# Recognition of RecX by a helical minibinder

The target is the regulatory protein RecX from Anaerocolumna, possibly a single domain of it: MIITDLEECNKNKVKVYIDERYCFILYDREIRKYGLEKEKEIPDALVDELTNSFVKKAKKKAMDLLKNMDRTETEIKRKLEYSGYTEEIIEEAIEYVKSYHYIDDLRYACNYIHLKKQIKSRRQILGELKQKGISDTDIEEALFAEYDNEEEAIQREISKKVRDVEDLSRDEKQKLAAKLYRKGYGMDLIRRYMKLDS

The starting design is a minibinder of 79 residues: NRREELDFQRDMLMKERRALRRIAIDMGERFFDSDDDGDSDFSEEGFPRLPRFLHEIMERLWRFLIRMMRELREEERRQ

Predicted complex (target, then binder):
């Protein structure tokens, strides 16, 4: 195999390209240690060793990200991409942490909904989970399993603004209703809990 | 009632799962860090130290509880 490029990065890191493919990142000291130079042959055994070391680093990074916090698959992928891992290595790290059930987007969505269902509308939760990269299928399944309190959520939102909706003027009712609609509450719920009988 | 009990058990299981994950990863780091003579910029491979079957049991229990909660919801809707 032949080193086809050594691309310098920030913080004394070098991207190593072998046979025109990006393979791994090494520090300047590792480049010197192995005598790596552009257009120089590199033994297949060393490429395998350095690739395996890079995979281990990706797996450790994924585990570190998951040690103290639940994360979506998309978030782990993005963080590993930002660290410079290749697509193939990222997939291997993802499969590794999945084998321990440390990533599960359905479970993540279920827990997110469970935590937020008292204070957020169904539509707001759906939008936020989409932004986290969870599939529509997993989001809908999680909402079906966990979201049964939209009435409590809208009542809690209203009570933050006023003790009794009947104390609001018509203009104040319309403004609060518009805010609830923008937060994603359905018009039937808004009419019911804002007491808009027309 | 049954739904509140299942919901409580499900919440406790989630807390236990997160704690098991933290412990397993932390133990793996300690063993690998004790063997590390290298540069601190190199990350060691994080291998959880606890058996994989414990993680499998926790996953099966969670899926069971979620299924039971869904079945109770479906039963309530039919009534």
């Amino acid at each position: 195999m032949i080193i086809t490029d050594l691309e310098e990065c920030n913080k004394n890191k070098v991207k190593v390209y072998i046979d025109e493919r990006y393979c791994f990142i090494l520090y300047d000291r590792e480049i010197r240690k192995y005598g790596l130079e552009k257009e120089k042959e590199i033994p297949d055994a060393l490429v395998d060793e350095l690739t395996n070391s890079f995979v281990k680093k990706a797996k450790k990074k994924a585990m570190d990200l998951l040690k103290n916090m639940d994360r979506t698959e998309t978030e782990i992928k993005r963080k590993l991409e930002y660290s410079g891992y290749t697509e193939e290595i990222i997939e291997e790290a993802i499969e590794y942490v999945k084998s321990y059930h440390y990533i599960d987007d359905l479970r993540y969505a279920c827990n997110y909904i469970h935590l937020k269902k008292q204070i957020k509308s169904r539509r707001q939760i759906l939008g936020e989970l989409k932004q986290k990269g969870i599939s529509d299928t997993d989001i809908e399944e999680a909402l079906f399993a966990e979201y049964d309190n939209e009435e409590e959520a809208i009542q809690r939102e209203i009570s933050k603004k006023v003790r009794d909706v009947e104390d609001l003027s018509r203009d104040e009712k319309q403004k609060l209703a518009a805010k609830l609609y923008r937060k994603g509450y359905g018009m039937d719920l808004i009419r019911r809990y804002m007491k808009l009988d027309s | 009632n049954r739904r509140e009990e299942l919901d409580f058990q499900r919440d406790m299981l989630m807390k236990e799962r997160r704690a098991l994950r933290r412990i397993a990863i932390d133990m793996g780091e300690r063993f690998f860090d004790s063997d590390d003579d290298g540069d601190s910029d190199f990350s060691e491979e994080g291998f959880p130290r606890l058996p994989r079957f414990l993680h499998e049991i926790m996953e099966r229990l969670w899926r069971f509880l979620i299924r039971m909660m869904r079945e109770l919801r479906e039963e309530e809707r039919r009534q």

The site is mostly helical. At one end, the target's Lys56, Lys59, Lys60 and Lys67 form a basic stretch around Met63. The middle offers the rings of Tyr96, Tyr100, His101 and Tyr102, along with Asp70 and Arg107. The other end is acidic, with Glu141, Glu146 and Asp148 near His114 and Phe144. The binder spans this surface with two helices joined by a loop.

All structures and effects on binding here are computed, so they are presumably reasonable guesses rather than measurements. Each variant is made from the best design so far, called the baseline, and compared with it.

## The connecting loop and its flanking helices

F42L is predicted to be neutral for binding. The binder's Phe42 lies in the loop and has no lasting contact with the target, and leucine only grazes target Lys56. Little seems to be at stake in this exchange, and the starting design remains the baseline.

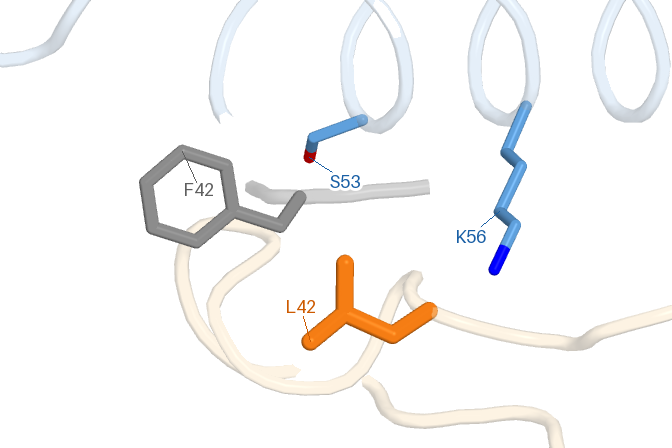
F42L near target Ser53 and Lys56, with the old binder overlaid on the new pose, the old side chain gray, the new one orange and target residues blue. Dashes in these pictures mark polar contacts in a single prediction; some don't hold up in repeat predictions, and the text doesn't count them.

With R21W+E45D, the binder likely ranks far below the baseline. In its first helix, Arg21 forms a salt bridge with target Asp70, hydrogen-bonds to the backbone of target Leu66, and rests against that leucine and Tyr102. Tryptophan keeps the packing but loses the polar bonds. Binder Asp45, in the second helix, gains contacts with target Tyr96 and Tyr100, so the missing arginine is the likelier cause, though it is not tested alone.

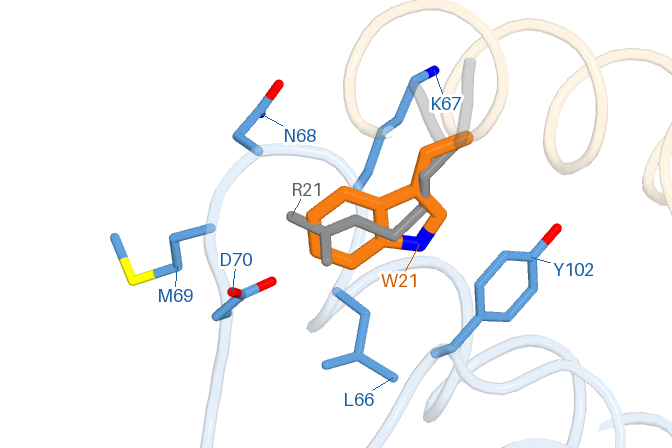
R21W among target Leu66, Asp70 and Tyr102.

D39Q+R77M against the baseline is a predicted tie. Binder position 39, in the loop, stays free of the target, and Met77 lies against target Phe144 as Arg77 did. Binder Arg73 gives up polar bonds, including its salt bridge to target Asp148, and settles against Phe144 with no evident net cost.

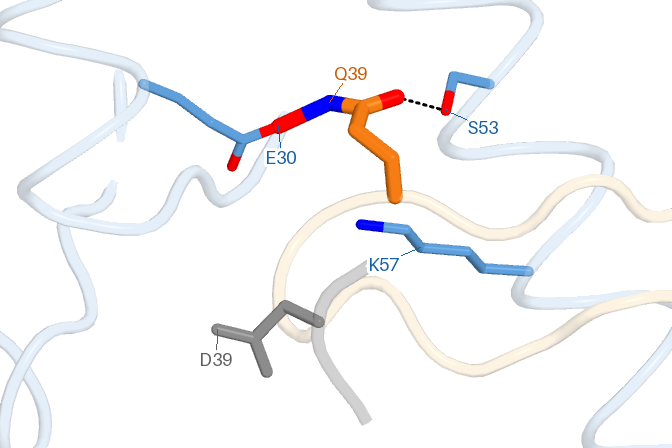
D39Q near target Glu30, Ser53 and Lys57, with the old binder overlaid on the new pose.

E45W is expected to leave binding about the same. Neither side chain at binder position 45 engages the target steadily, and binder Pro48 slips away from target Met63 and Tyr102. A large ring presumably offers little without a surface to cover.

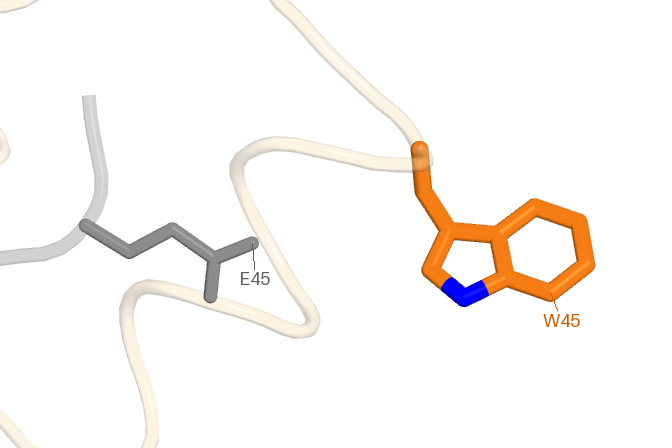
E45W, with the old binder overlaid on the new pose and no target residue near enough to draw.

With S43A, the binder likely ranks alongside the baseline. Neither serine nor alanine at this loop position holds a target contact. Elsewhere, the salt bridge from binder Arg63 to target Asp104 disappears, which suggests that it is dispensable.

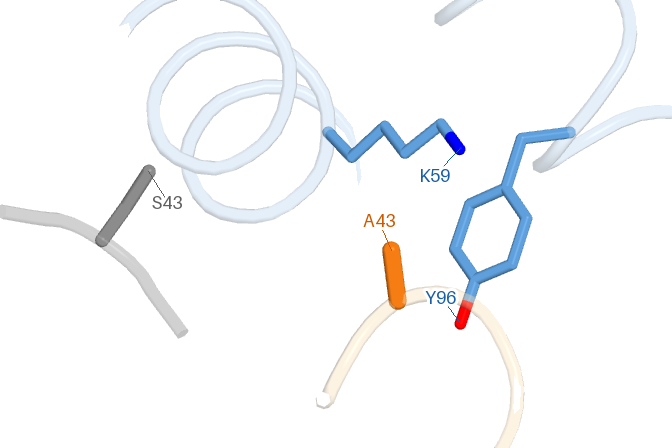
S43A near target Lys59 and Tyr96, with the old binder overlaid on the new pose.

## Around target His101, Phe144 and Asp70

E45Y+E59L against the baseline gives the predicted advantage to the baseline. Binder Tyr45 finds no steady partner. In the second helix, Leu59 keeps the packing of Glu59 against target His101 and touches target Arg107, but cannot retain the salt bridge to it. Since tryptophan is tolerated at position 45, the cost probably comes from placing leucine among polar groups.

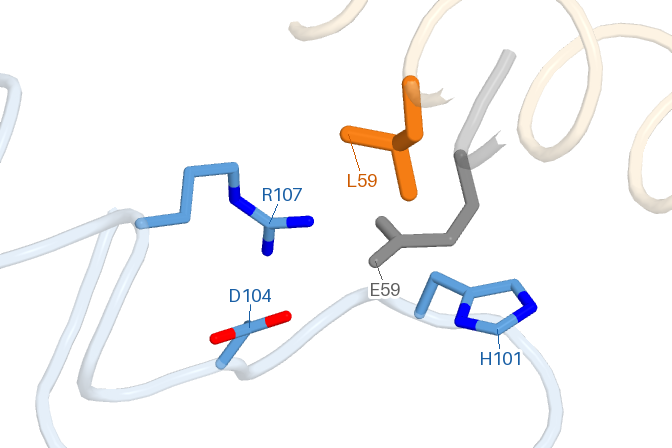
E59L beside target His101, Asp104 and Arg107.

E56D+E59H is predicted to be favorable for binding and becomes the baseline. Binder Asp56 preserves the hydrogen bond to target His101, and binder His59 lies against that ring. Removing Glu59 sacrifices the bridge to target Arg107 but ends a close approach to the like charge of target Asp104. Leucine removes that repulsion too, so the gain may need the polar histidine ring, the shorter Asp56, or both.

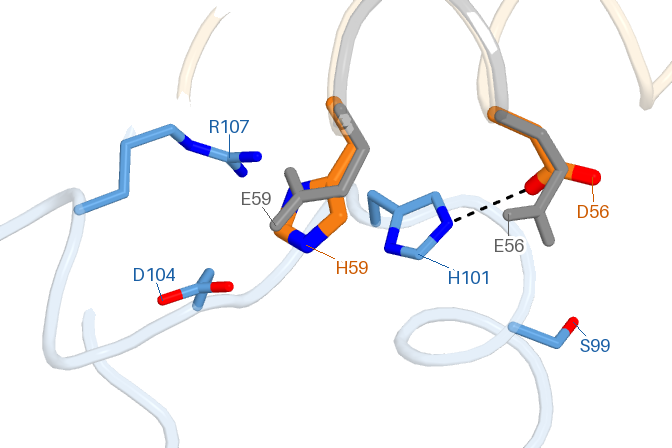
E56D+E59H with target Ser99, His101, Asp104 and Arg107.

With R77K, the binder likely ranks level with the new baseline. Here Arg77, near the binder's end, only brushes target Phe144, and lysine makes no stable contact. As with methionine earlier, the position appears tolerant, and arginine stays.

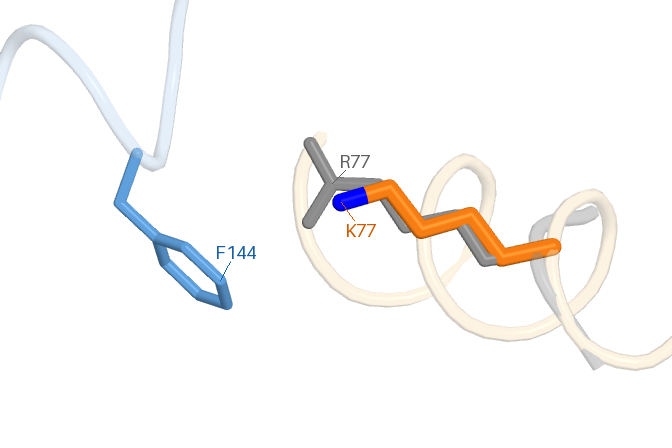
R77K beside target Phe144.

R17H+R21M+R22D+D26Q against the baseline gives a large predicted advantage to the baseline. These first-helix mutations remove the charges that pair binder Arg17 and Arg21 with target Asp70, and binder Asp26 with target Lys67. They also replace Arg22, a hydrogen-bond donor to target Asn68. The variant cannot be placed reliably on the target, so its contacts are unknown, but the charged cluster plausibly helps to position the helix.

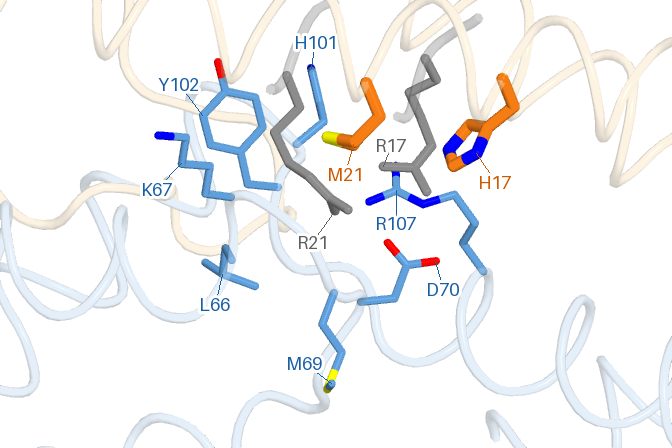
R17H+R21M near target Leu66, Asp70, Tyr102 and Arg107, with the variant overlaid on the earlier design's pose.

## The second helix along target Leu106 and the tyrosines

I66L is favorable for predicted binding and is carried forward. Binder Ile66 only skims target Ala145 and Glu146, whereas leucine reaches target Leu106. Binder Trp62 and Met69 also gain packing against target Asp104 and Glu146, respectively. Because leucine and isoleucine are isomers, the benefit probably comes from shape, or from leucine's greater preference for helices.

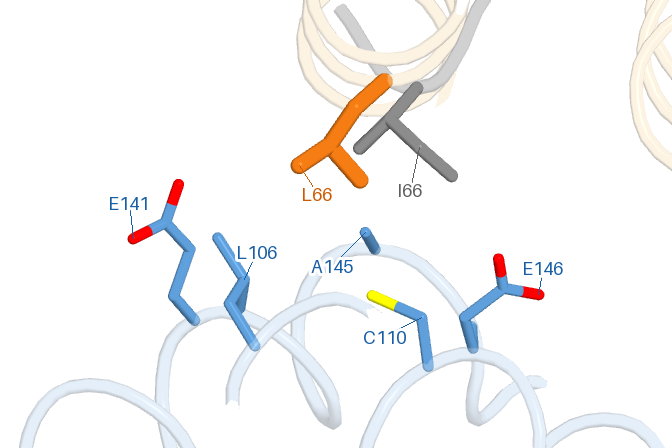
I66L among target Leu106, Cys110, Ala145 and Glu146.

With E29W+L66W, the binder likely ranks far below the baseline. In its first helix, Trp29 loses the salt bridge of Glu29 to target Lys67 and finds no replacement. Binder Trp66 touches target Leu106 and Glu141, but the pose shifts and the newly gained Trp62 and Met69 contacts vanish. The indole may be too bulky at position 66, although Trp29 could share the blame.

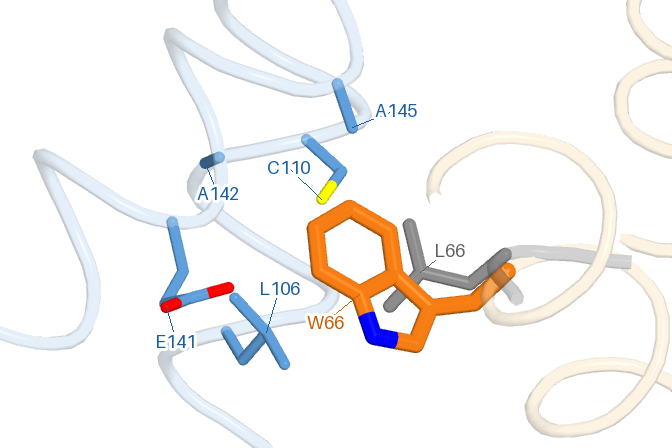
L66W among target Leu106, Cys110, Glu141 and Ala145.

R3N+H55W against the baseline comes out heavily in the baseline's favor in the prediction. Binder Asn3 loses the salt bridge of Arg3 to target Asp148. Binder Trp55 still meets target Tyr100 and Tyr102, but lacks the hydrogen bond that His55 makes to the latter, and binder Arg21 stops packing against target Leu66. Crowding at the center, the lost charge pair, or both may be responsible.

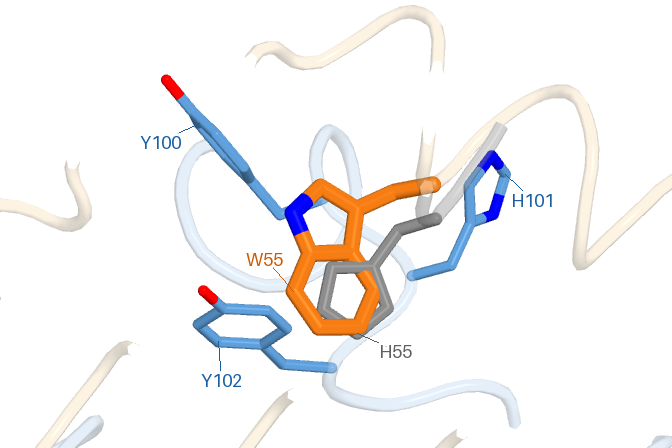
H55W against target Tyr100, His101 and Tyr102.

## Target His114 and the basic stretch

R10L+F32A+D33F+E44G is predicted to be unfavorable for binding. Replacing binder Arg10 removes a salt bridge to target Glu146 and packing against His114. Replacing binder Glu44 likewise removes a bridge to target Lys59 and packing against Tyr96. Binder positions 32 and 33 both lose touch with target Lys60. The losses are too scattered to assign to one mutation.

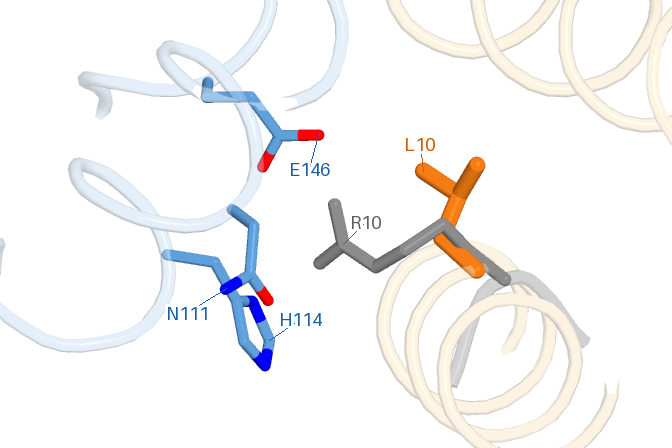
R10L near target Asn111, His114 and Glu146.

With D11S+F42W, the binder likely falls far below the baseline. Serine fails to keep the hydrogen bond from binder Asp11 to target His114, and binder Arg10 leaves that ring as well. In the loop, Trp42 merely grazes target Lys57. Disruption around His114 is a reasonable explanation, though an effect of the larger loop residue is not excluded.

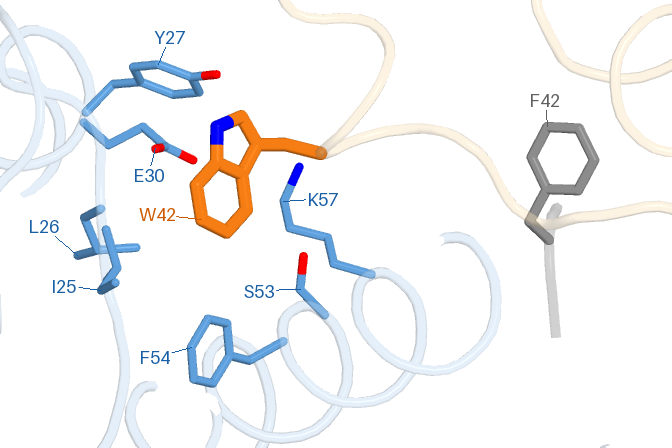
F42W near target Tyr27, Phe54 and Lys57, with the old binder overlaid on the new pose.

E44I+E74W against the baseline is a computed tie and is not kept. Binder Ile44 trades the salt bridge to target Lys59 for packing against it, stays on target Tyr96 and hydrogen-bonds to it through the binder's backbone. Binder Trp74 rests on target Phe144 as glutamate did. The new contacts may simply offset the lost charge pair.

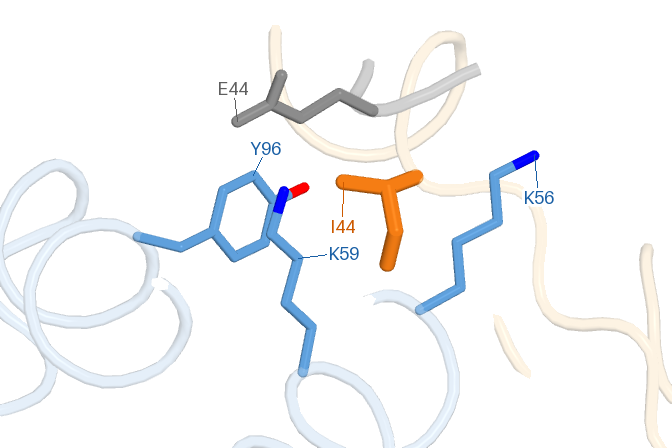
E44I near target Lys56, Lys59 and Tyr96, with the old binder overlaid on the new pose.

E29L+P48E+P51A+H55G is predicted to favor binding and becomes the baseline. Binder Leu29 lies against target Lys60, giving up both the bridge to target Lys67 and the like-charge approach to Asp64. Binder Glu48 hydrogen-bonds to target Tyr96, and binder Ala51 meets target Tyr100, where the prolines made little or no contact. Binder Gly55 surrenders the histidine's packing and hydrogen bond at the target tyrosines, and binder Asp56 and Leu66 lose their links to target His101 and Leu106. Removing prolines may regularize the second helix, and glycine may let it settle differently, but no mutation can be credited alone.

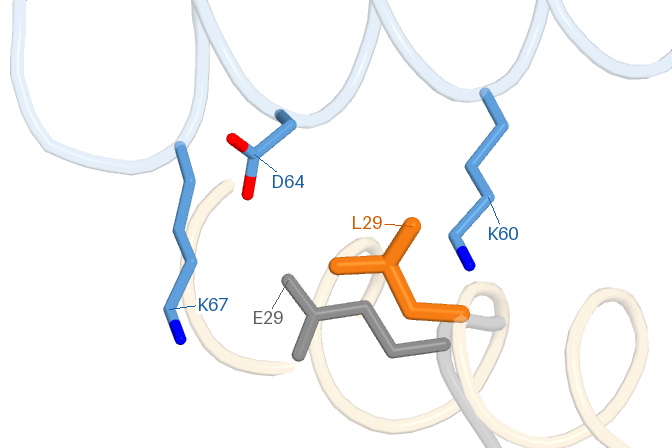
E29L among target Lys60, Asp64 and Lys67.

With M14A+L29Q, the binder likely ranks alongside the baseline, which is retained. Binder Ala14 loses the methionine's packing against target Arg107 and Asn111, while binder Gln29 exchanges contact with target Lys60 for a hydrogen bond to Asp64. Either both effects are small or they cancel.

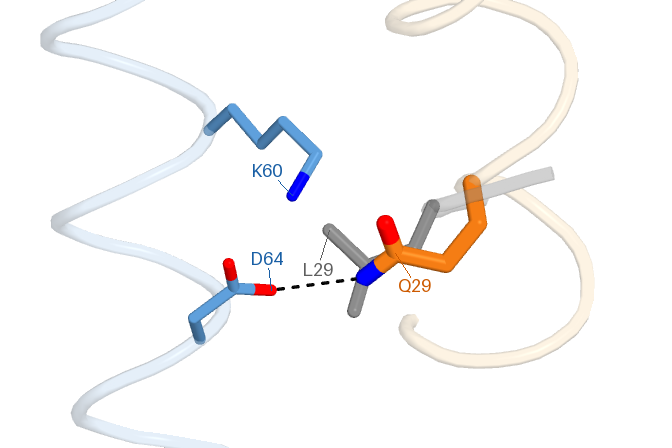
L29Q beside target Lys60 and Asp64.

## The interface as a whole

The best design carries E29L+P48E+P51A+H55G+E56D+E59H+I66L. Its interface is modelled with confidence, and it ranks far above the start in predicted binding.

Its sequence is: NRREELDFQRDMLMKERRALRRIAIDMGLRFFDSDDDGDSDFSEEGFERLARFLGDIMHRLWRFLLRMMRELREEERRQ

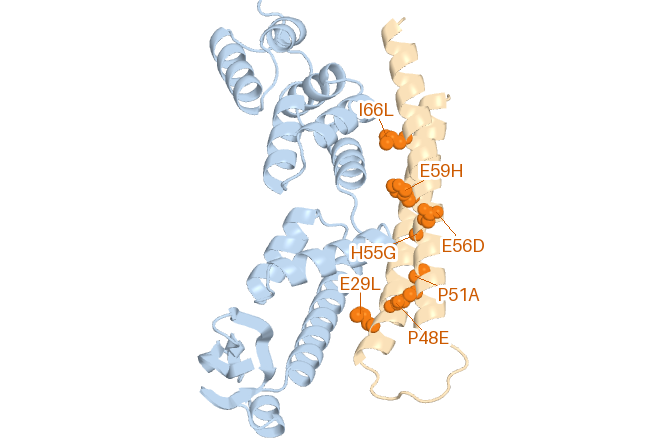
The final complex, with the target pale blue, the binder pale orange and side chains that differ from the start as orange spheres.

The predictions favor a first helix whose charges complement the target. Binder Arg17, Arg18 and Arg21 pair with target Asp70, and binder Asp26 and Asp33 with target Lys67 and Lys60. Binder Arg3, Arg10 and Asp11 engage target Asp148, Glu146 and His114, respectively. Binder Ile25 and Phe32 add nonpolar packing along the basic stretch. Every variant that replaces Arg3, Arg10, Asp11 or Arg21 fares worse, though always alongside other mutations.

On the binder's second helix, the predictions favor leucine at 66, the only improvement isolated, even though its contact with target Leu106 does not persist. They also favor Asp56 with His59, and Glu48, Ala51 and Gly55 as a group with Leu29 of the first helix. Binder Trp62 covers target Leu106 and Arg107, while binder Arg70 and Arg73 meet the acidic end.

Changes at binder positions 39, 43, 45 and 77 bring no predicted gain. The changes to avoid are those that strip the first helix's charged cluster or put tryptophan at binder positions 21, 29, 55 or 66, since each accompanies a large predicted loss.